# Nanobody mutations against an Archaeoglobales lipoyl-binding domain protein

The target is a lipoyl-binding domain-containing protein from Archaeoglobales, possibly a single domain of it. The site considered here spans several strands and loops, with a mixture of charged, polar and hydrophobic side chains.

Target sequence: MLILKVRRFKVRIGEDEFEVWIKRINRTFYKVRLNNESFNIAIREHGVILPKRIERREKKVEVIEGFQVKAMLPGVVAKIIVREGERVRKGDTMMILEAMKMENEIKSPKDGIVKQITVREGERVDVGDVLAVIS

Starting nanobody sequence: QVQLQESGGGLVQPGGSLRLSCAASGTVDGLLDAGWYRQAPGKERELVASINSRGSTNYAESVEGRFTISRDNVKNTLYLQMNSLKPEDTAMYYCRDDFFDSWGQGTQVTVSS

Co-folded model of the target and the binder:
């Protein structure tokens, strides 16, 4: 499995300095640790809608609040059933993880909105990997 | 850059209870995103319970309702309260800091009559 990608930065705001730890989960999803808190951050590219092709203009950084649904076993994501923005209830099946030649349902641990899906069908995951965020 | 030490395992009869502890050192911020994992002989390691920096918890279906993860930020310690233990819970239990991906050495839990 991939080696941890955690980086440390010193950030100066006014006369104060802070240590910030940043863990990259994937291309658009990061976890940041500052003091006694950690934050989920999504980076999304936004373009201006014109009659022309869409061009990259700026990135937005969003702090995503919510519960991280984690893989309980290593396996392959066989099917993703829910979509980002979908409302789910506790116990709803969100995706299917194939582990040890068995299909394992990954169920929502709570009622809420699927804020982000952090994996793709066919992707291999290890135990503890973040699969989705529910708010 | 965090060191983890588990304790509290042992031999217990079916239906019994144990409380596991995981002491963290090497950071002043403590365990913010952490979990308990277990591995039985011949099986893959599996997530048992996790807790995030805001106290939200997640449990394996096989232990929900019986196990409780908690954290004491003053003592910098993660706990797993295990009630109604079954032989199937027999495993080596590991504490993990899920941000730094650091593991403890493990503590053995054996449920047998």
């Amino acid at each position: 499995m991939l080696i941890l990608k955690v980086r440390r930065f010193k950030v100066r705001i006014g006369e104060d300095e802070f240590e910030v730890w940043i863990k990259r989960i994937n291309r658009t999803f990061y976890k940041v640790r500052l003091n006694n808190e950690s934050f989920n951050i999504a980076i999304r590219e936004h373009g201006v809608i014109l009659p022309k092709r869409i061009e990259r203009r700026e990135k937005k950084v969003e702090v995503i609040e919510g519960f991280q649904v984690k893989a309980m076993l290593p396996g392959v994501v066989a099917k993703i059933i829910v979509r980002e923005g979908e409302r789910v209830r506790k116990g709803d099946t969100m995706m299917i993880l194939e582990a040890m030649k068995m299909e394992n349902e990954i169920k929502s641990p709570k009622d809420g909105i699927v804020k982000q899906i952090t994996v793709r069908e066919g992707e291999r995951v290890d135990v503890g990997d973040v699969l989705a965020v529910i708010s | 850059q965090v060191q983890l030490q588990e304790s509290g395992g042992g031999l217990v009869q079916p239906g019994g209870s144990l409380r596991l502890s995981c002491a963290a050192s090497g950071t002043v911020d403590g365990l913010l995103d952490a979990g308990w994992y277990r591995q039985a002989p011949g099986k893959e390691r599996e997530l048992v319970a996790s807790i995030n920096s805001r106290g939200s918890t997640n449990y394996a279906e096989s232990v929900e309702g019986r196990f409780t993860i908690s954290r004491d930020n003053v003592k910098n310690t993660l706990y797993l309260q295990m009630n109604s233990l079954k032989p199937e819970d027999t495993a080596m239990y590991y504490c993990r800091d899920d941000f730094f991906d650091s593991w403890g050495q493990g503590t053995q839990v054996t449920v047998s009559s």

The binder is a 113-residue nanobody (VHH), and numbering runs sequentially along each chain rather than by an antibody scheme. All structures and changes in binding come from computation, not measurement. The starting design cannot be placed reliably on the target, so its contacts are unknown.

## Phenylalanine in place of Leu32, glutamate in place of Asp98

The binder bearing these mutations is predicted to engage the target less tightly than the starting design does. They enlarge a hydrophobic CDR1 side chain and lengthen an acidic one in CDR3. Neither design has a dependable pose, so contacts cannot explain the loss.

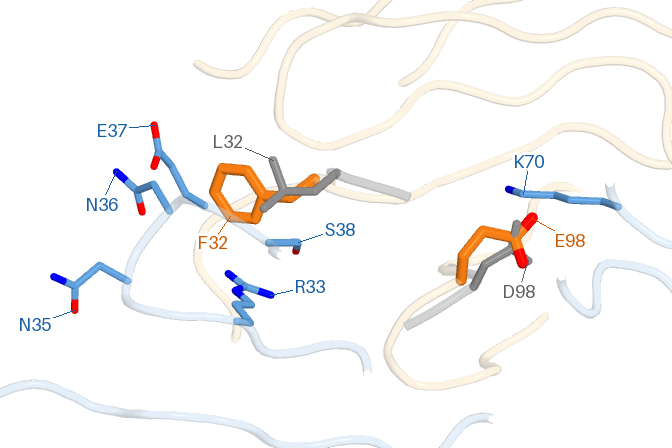
Phenylalanine in place of Leu32 and glutamate in place of Asp98 near target Arg33 and Lys70, with old side chains gray, new ones orange and target residues blue. Only one of the repeated predictions is pictured each time, with dashes for its possible hydrogen bonds; the text goes by what most predictions agree on, which may be fewer bonds.

## Tryptophan in place of Thr57

As a variant of the starting design, this candidate is expected to be about equally effective. A small polar CDR2 residue becomes a bulky aromatic, and the binder's placement remains uncertain. Thr57 stays.

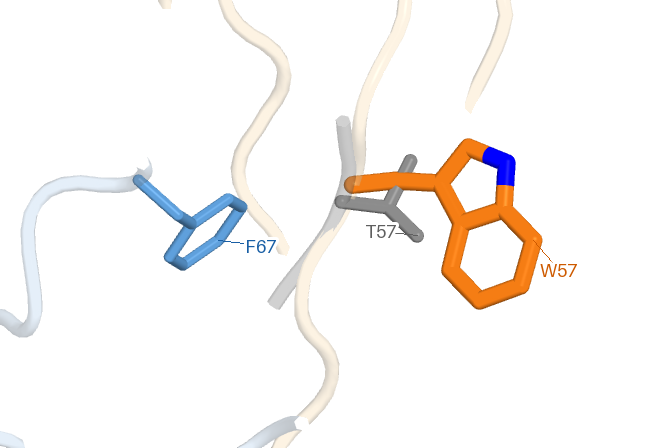
Tryptophan in place of Thr57, with target Phe67.

## Leucine in place of Arg54, glycine in place of Ser56

The prediction for this pair is a probable loss in affinity. CDR2 gives up a positive charge and gains backbone flexibility, but there is no trustworthy pose to show whether either matters. Both mutations are dropped.

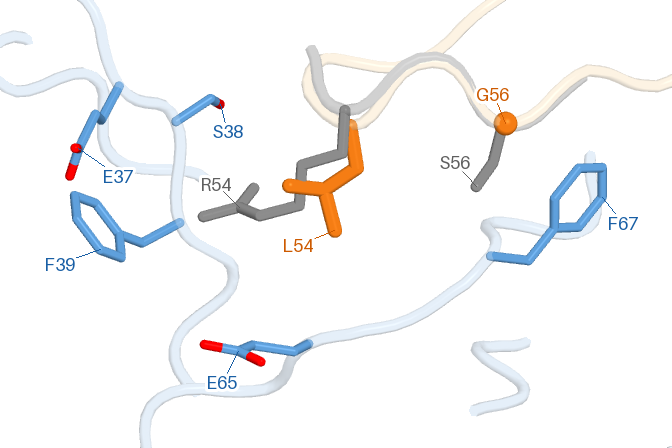
Leucine in place of Arg54 and glycine in place of Ser56, with target Glu37, Glu65 and Phe67.

## Tryptophan in place of Asp101

With this mutation, the binder is modelled as holding the target less tightly than the starting design does. CDR3 trades a carboxylate for a large ring. The charge may be useful, although the pose is too uncertain to identify a partner.

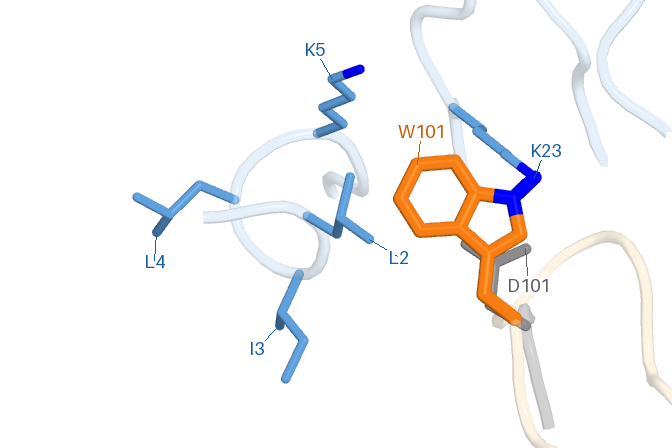
Tryptophan in place of Asp101, with target Leu4, Lys5 and Lys23.

## Alanine in place of Phe100

This variant of the starting design is a weaker binder by prediction. Removing the CDR3 ring plausibly costs hydrophobic packing, though neither version settles into a clear pose.

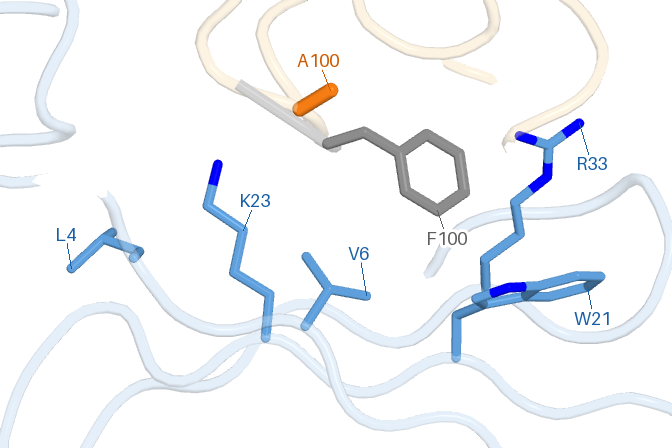
Alanine in place of Phe100, with target Val6, Trp21 and Arg33.

## Aspartate in place of Arg54

The computed result here is a probable gain in affinity. The binder now takes a defined pose, yet Asp54 in CDR2 makes no consistent contact with the target. Reversing the charge may suit the site's lysines and arginine at a distance, but this is only an inference. The candidate becomes the best design so far.

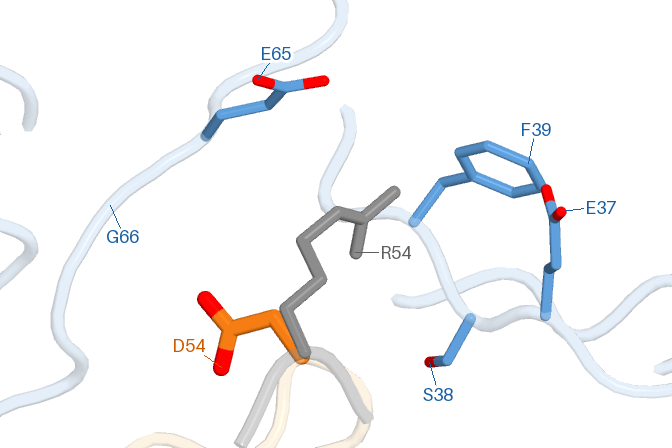
Aspartate in place of Arg54, with target Glu37, Ser38 and Glu65.

## Glutamine in place of Asn52

The binder bearing glutamine is predicted to engage the target far more tightly than the best design so far does. In CDR2, Asn52 hydrogen-bonds to target Lys70, whereas Gln52 bonds to the backbone of target Gly66 and Gln68. One extra methylene apparently lets the same amide reach the main chain, which may be a steadier anchor than a flexible lysine. The mutation is kept.

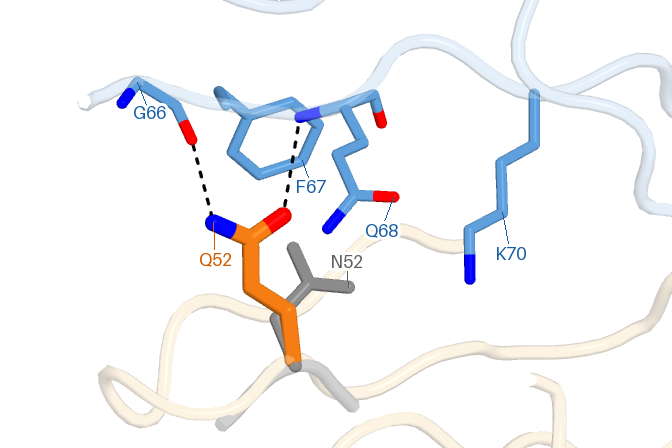
Glutamine in place of Asn52, with target Gly66, Gln68 and Lys70.

## Glutamine in place of Asp29

This variant is expected to bind about as well as the best design so far. The CDR1 backbone keeps its hydrogen bond to target Arg33, and Gln29 adds one to target Asn36. Binder Asp33 exchanges a hydrogen bond to target Ser38 for a salt bridge with Lys70, while packing against target Ile22 and Leu73 is lost. The changes may cancel out, and Asp29 stays.

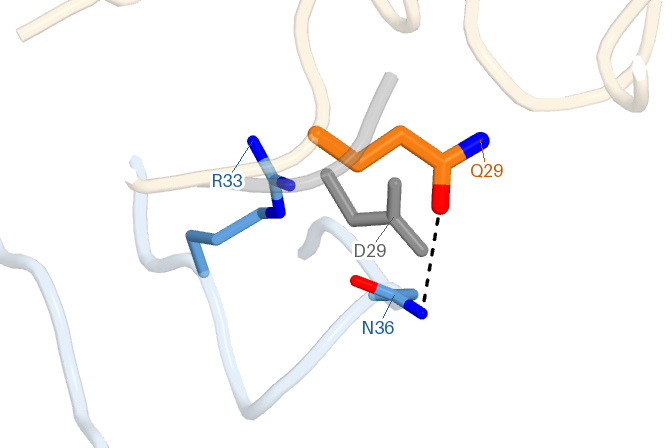
Glutamine in place of Asp29, with target Arg33 and Asn36.

## Proline in place of Leu32, glycine in place of Asn58

Modelling points to a probable gain in affinity. Pro32 keeps leucine's packing against target Arg33, Asn36 and Glu37 and extends it to Ser38. Gly58 only grazes target Phe67, where asparagine rested against it. Binder Asp33 gives up its bond to target Ser38 and gains a hydrogen bond to Gln68 and a salt bridge with Lys70. Binder Gln52 also adds a bond to target Gln68.

Proline may hold CDR1 in a helpful shape, but neither mutation is tested alone. Both are carried forward.

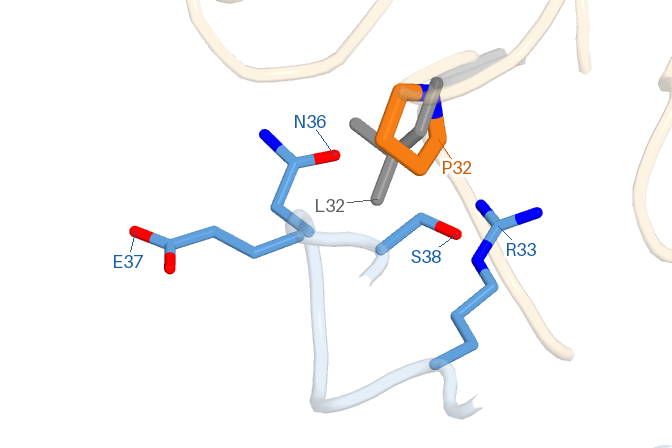
Proline in place of Leu32, with target Arg33, Asn36, Glu37 and Ser38.

## Leucine in place of Val28, tyrosine in place of Asp33

The binder carrying this pair is predicted to engage far less tightly than the best design so far does, and its pose becomes unreliable. Val28 had packed against target Trp21 and Arg33, while binder Asp33 had paired with target Lys31 and Lys70 and hydrogen-bonded to Gln68. Tyrosine cannot supply that charge, and leucine may crowd the valine's space. Either could contribute.

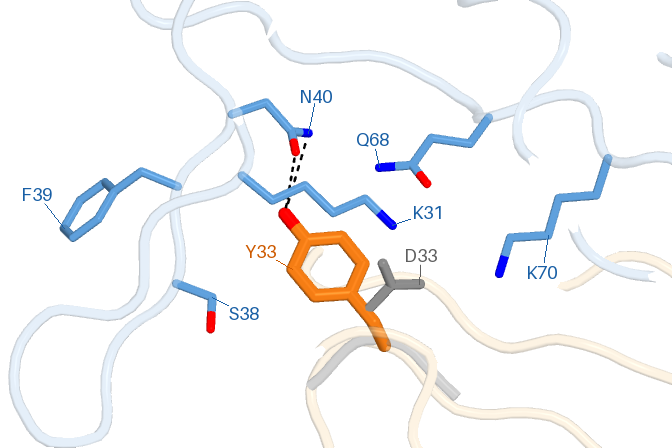
Tyrosine in place of Asp33, with target Lys31, Gln68 and Lys70.

## Valine in place of Phe100

As a variant of the best design so far, this is computed to be a roughly equal binder. Phe100 lies against target Val6, Trp21 and Arg33, of which valine retains only Trp21. Binder Phe99 picks up target Val6 and binder Ser53 meets target Glu37, perhaps compensating, although binder Gln1 and Asp33 lose contacts with target Trp21 and Gln68, respectively. Phe100 stays.

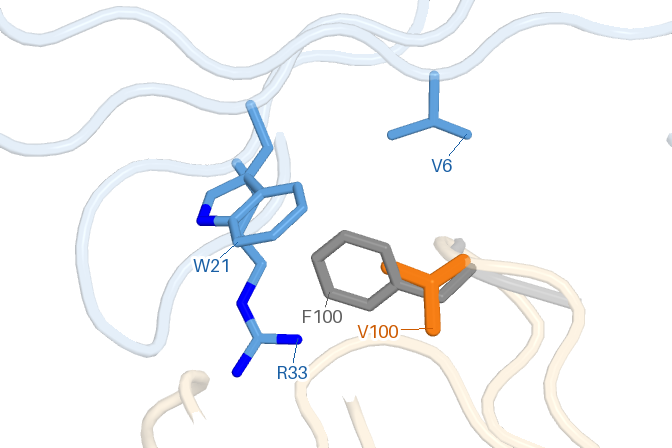
Valine in place of Phe100, with target Val6, Trp21 and Arg33.

## Proline in place of Ser56

The expectation for this mutation is a probable loss in affinity. Both residues sit against target Phe67, but binder Asp33 and Gln52 each lose a hydrogen bond to target Gln68. Proline may constrain CDR2 awkwardly for those bonds, and new packing against target Val6, Glu37 and Gln68 does not appear to make up for them.

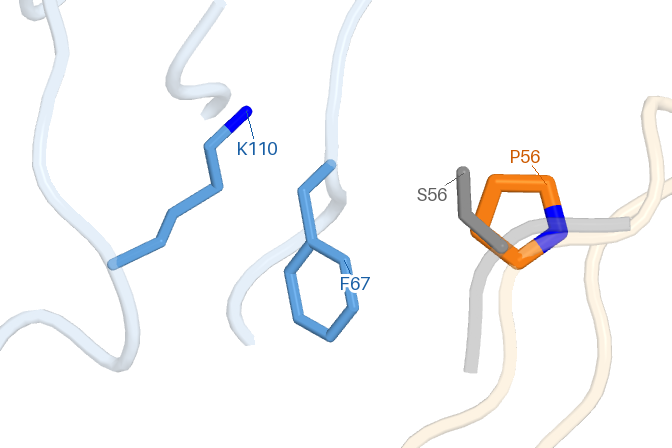
Proline in place of Ser56, with target Phe67 and Lys110.

## Methionine in place of Thr57 and of Phe99

With both methionines, the binder is modelled as engaging far less tightly than the best design so far does, and it can no longer be placed reliably. Thr57 had only brushed target Phe67, whereas Phe99 had nestled among target Trp21, Ile22, Lys23, Lys31, Val32 and Arg33. Losing that flat, rigid ring is the likelier cause, though the mutations are not separated.

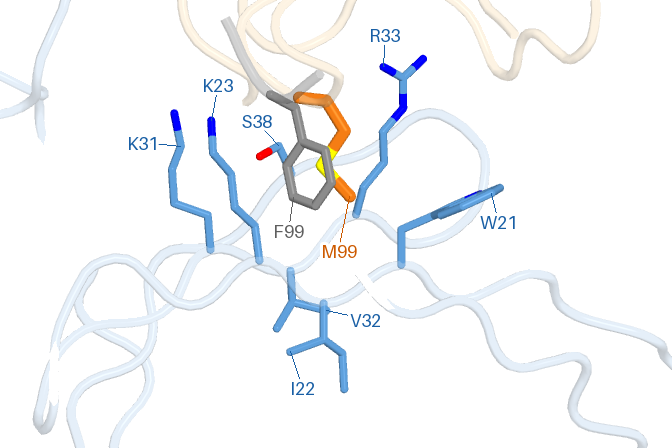
Methionine in place of Phe99, laid onto the earlier design's pose, with target Trp21, Lys23, Lys31 and Arg33.

## Proline in place of Phe100

This variant is predicted to be a much weaker binder than the best design so far. Like valine, proline retains only target Trp21, so the missing ring alone seems an insufficient explanation. Proline's restricted backbone may distort CDR3. Consistent with a wider shift, binder Arg96 approaches the like-charged target Lys23, and binder Pro32 loses target Glu37 and Ser38.

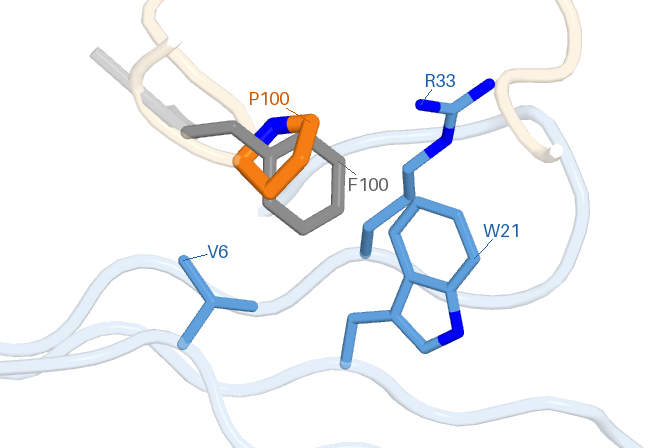
Proline in place of Phe100, with target Val6, Trp21 and Arg33.

## Alanine in place of Gly58, valine in place of Phe99

The forecast for this pair is probably a large loss in affinity. Ala58 packs more fully against target Phe67, but Val99 reaches only target Lys31 and Arg33 and loses its backbone hydrogen bond to Lys23. Binder Gln52 lets go of target Gly66, and binder Arg96 again nears target Lys23. Valine seems too small to stand in for the ring, although alanine may share responsibility.

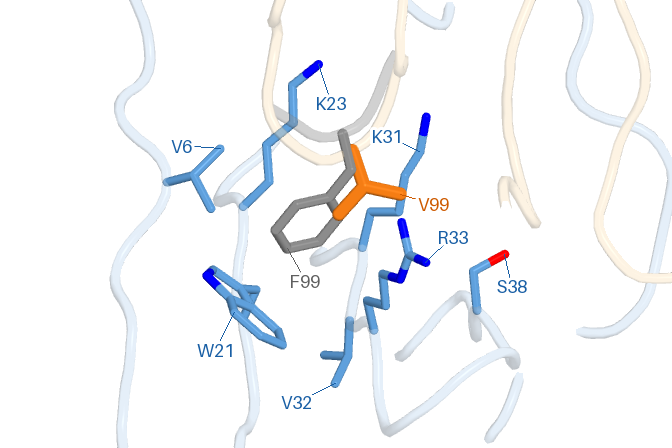
Valine in place of Phe99, with target Trp21, Lys23, Lys31 and Arg33.

## Isoleucine in place of Thr27, alanine in place of Asp97

The binder bearing these mutations is expected to engage far less tightly than the best design so far does. Thr27 had only skimmed target Glu19, while Asp97 had formed a salt bridge with target Arg33. Neither replacement makes a lasting contact. Binder Asp33 also loses its bridge to target Lys70, and binder Gln1 and Val28 leave target Trp21. The missing charge pairs are a plausible cause, but the two mutations' effects cannot be told apart.

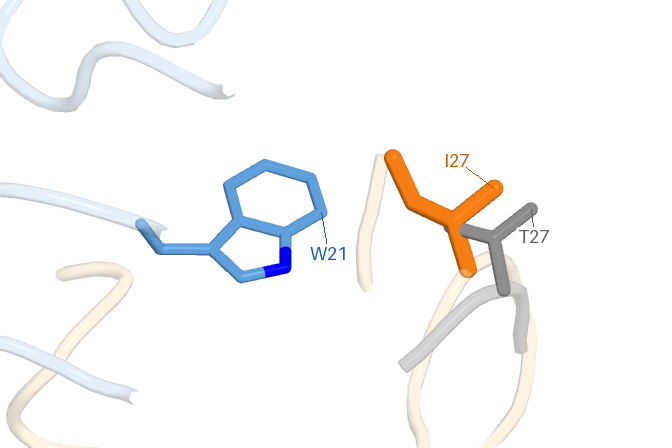
Isoleucine in place of Thr27, with target Trp21.

## The resulting design and its interface

The best design overall carries proline in place of Leu32, glutamine in place of Asn52, aspartate in place of Arg54 and glycine in place of Asn58. It is predicted to bind far better than the starting design, with a confidently modelled interface.

Final sequence: QVQLQESGGGLVQPGGSLRLSCAASGTVDGLPDAGWYRQAPGKERELVASIQSDGSTGYAESVEGRFTISRDNVKNTLYLQMNSLKPEDTAMYYCRDDFFDSWGQGTQVTVSS

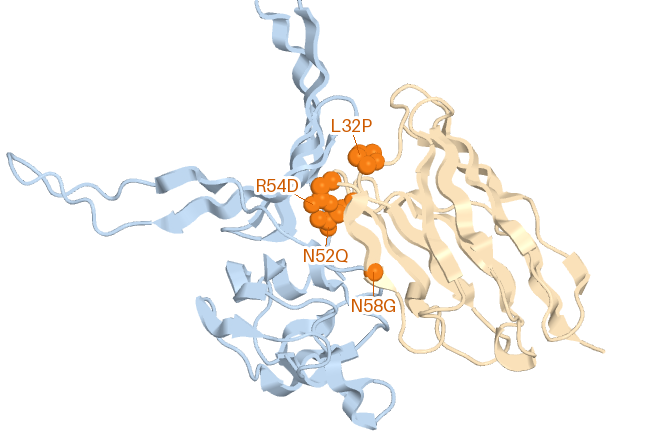
The whole final complex, with the target pale blue, the binder pale orange and side chains that differ from the start as orange spheres.

The predictions favor acidic side chains facing the target's basic ones. Binder Asp33 pairs with target Lys31 and Lys70, while binder Asp97, Asp98 and Asp101 pair with target Arg33, Lys70 and Lys23, respectively. They also favor phenylalanine at binder position 99, set against the target strands around Trp21 and Val32. Binder position 100 accepts either phenylalanine or the smaller hydrophobic valine.

In CDR2, the preferred residues are glutamine at 52, long enough to reach the target backbone, and aspartate over arginine at 54. Binder Pro32 and Gly58 are supported only as a pair. The framework adds contacts that no mutation tests, including binder Leu47 with target Met72, and binder Glu61 and Glu64 with target Lys107 and Lys90.

The predictions argue against proline at binder positions 56 and 100. They also discourage replacing binder Phe99 or removing the charge of Asp33 or Asp97, although that evidence comes from paired mutations.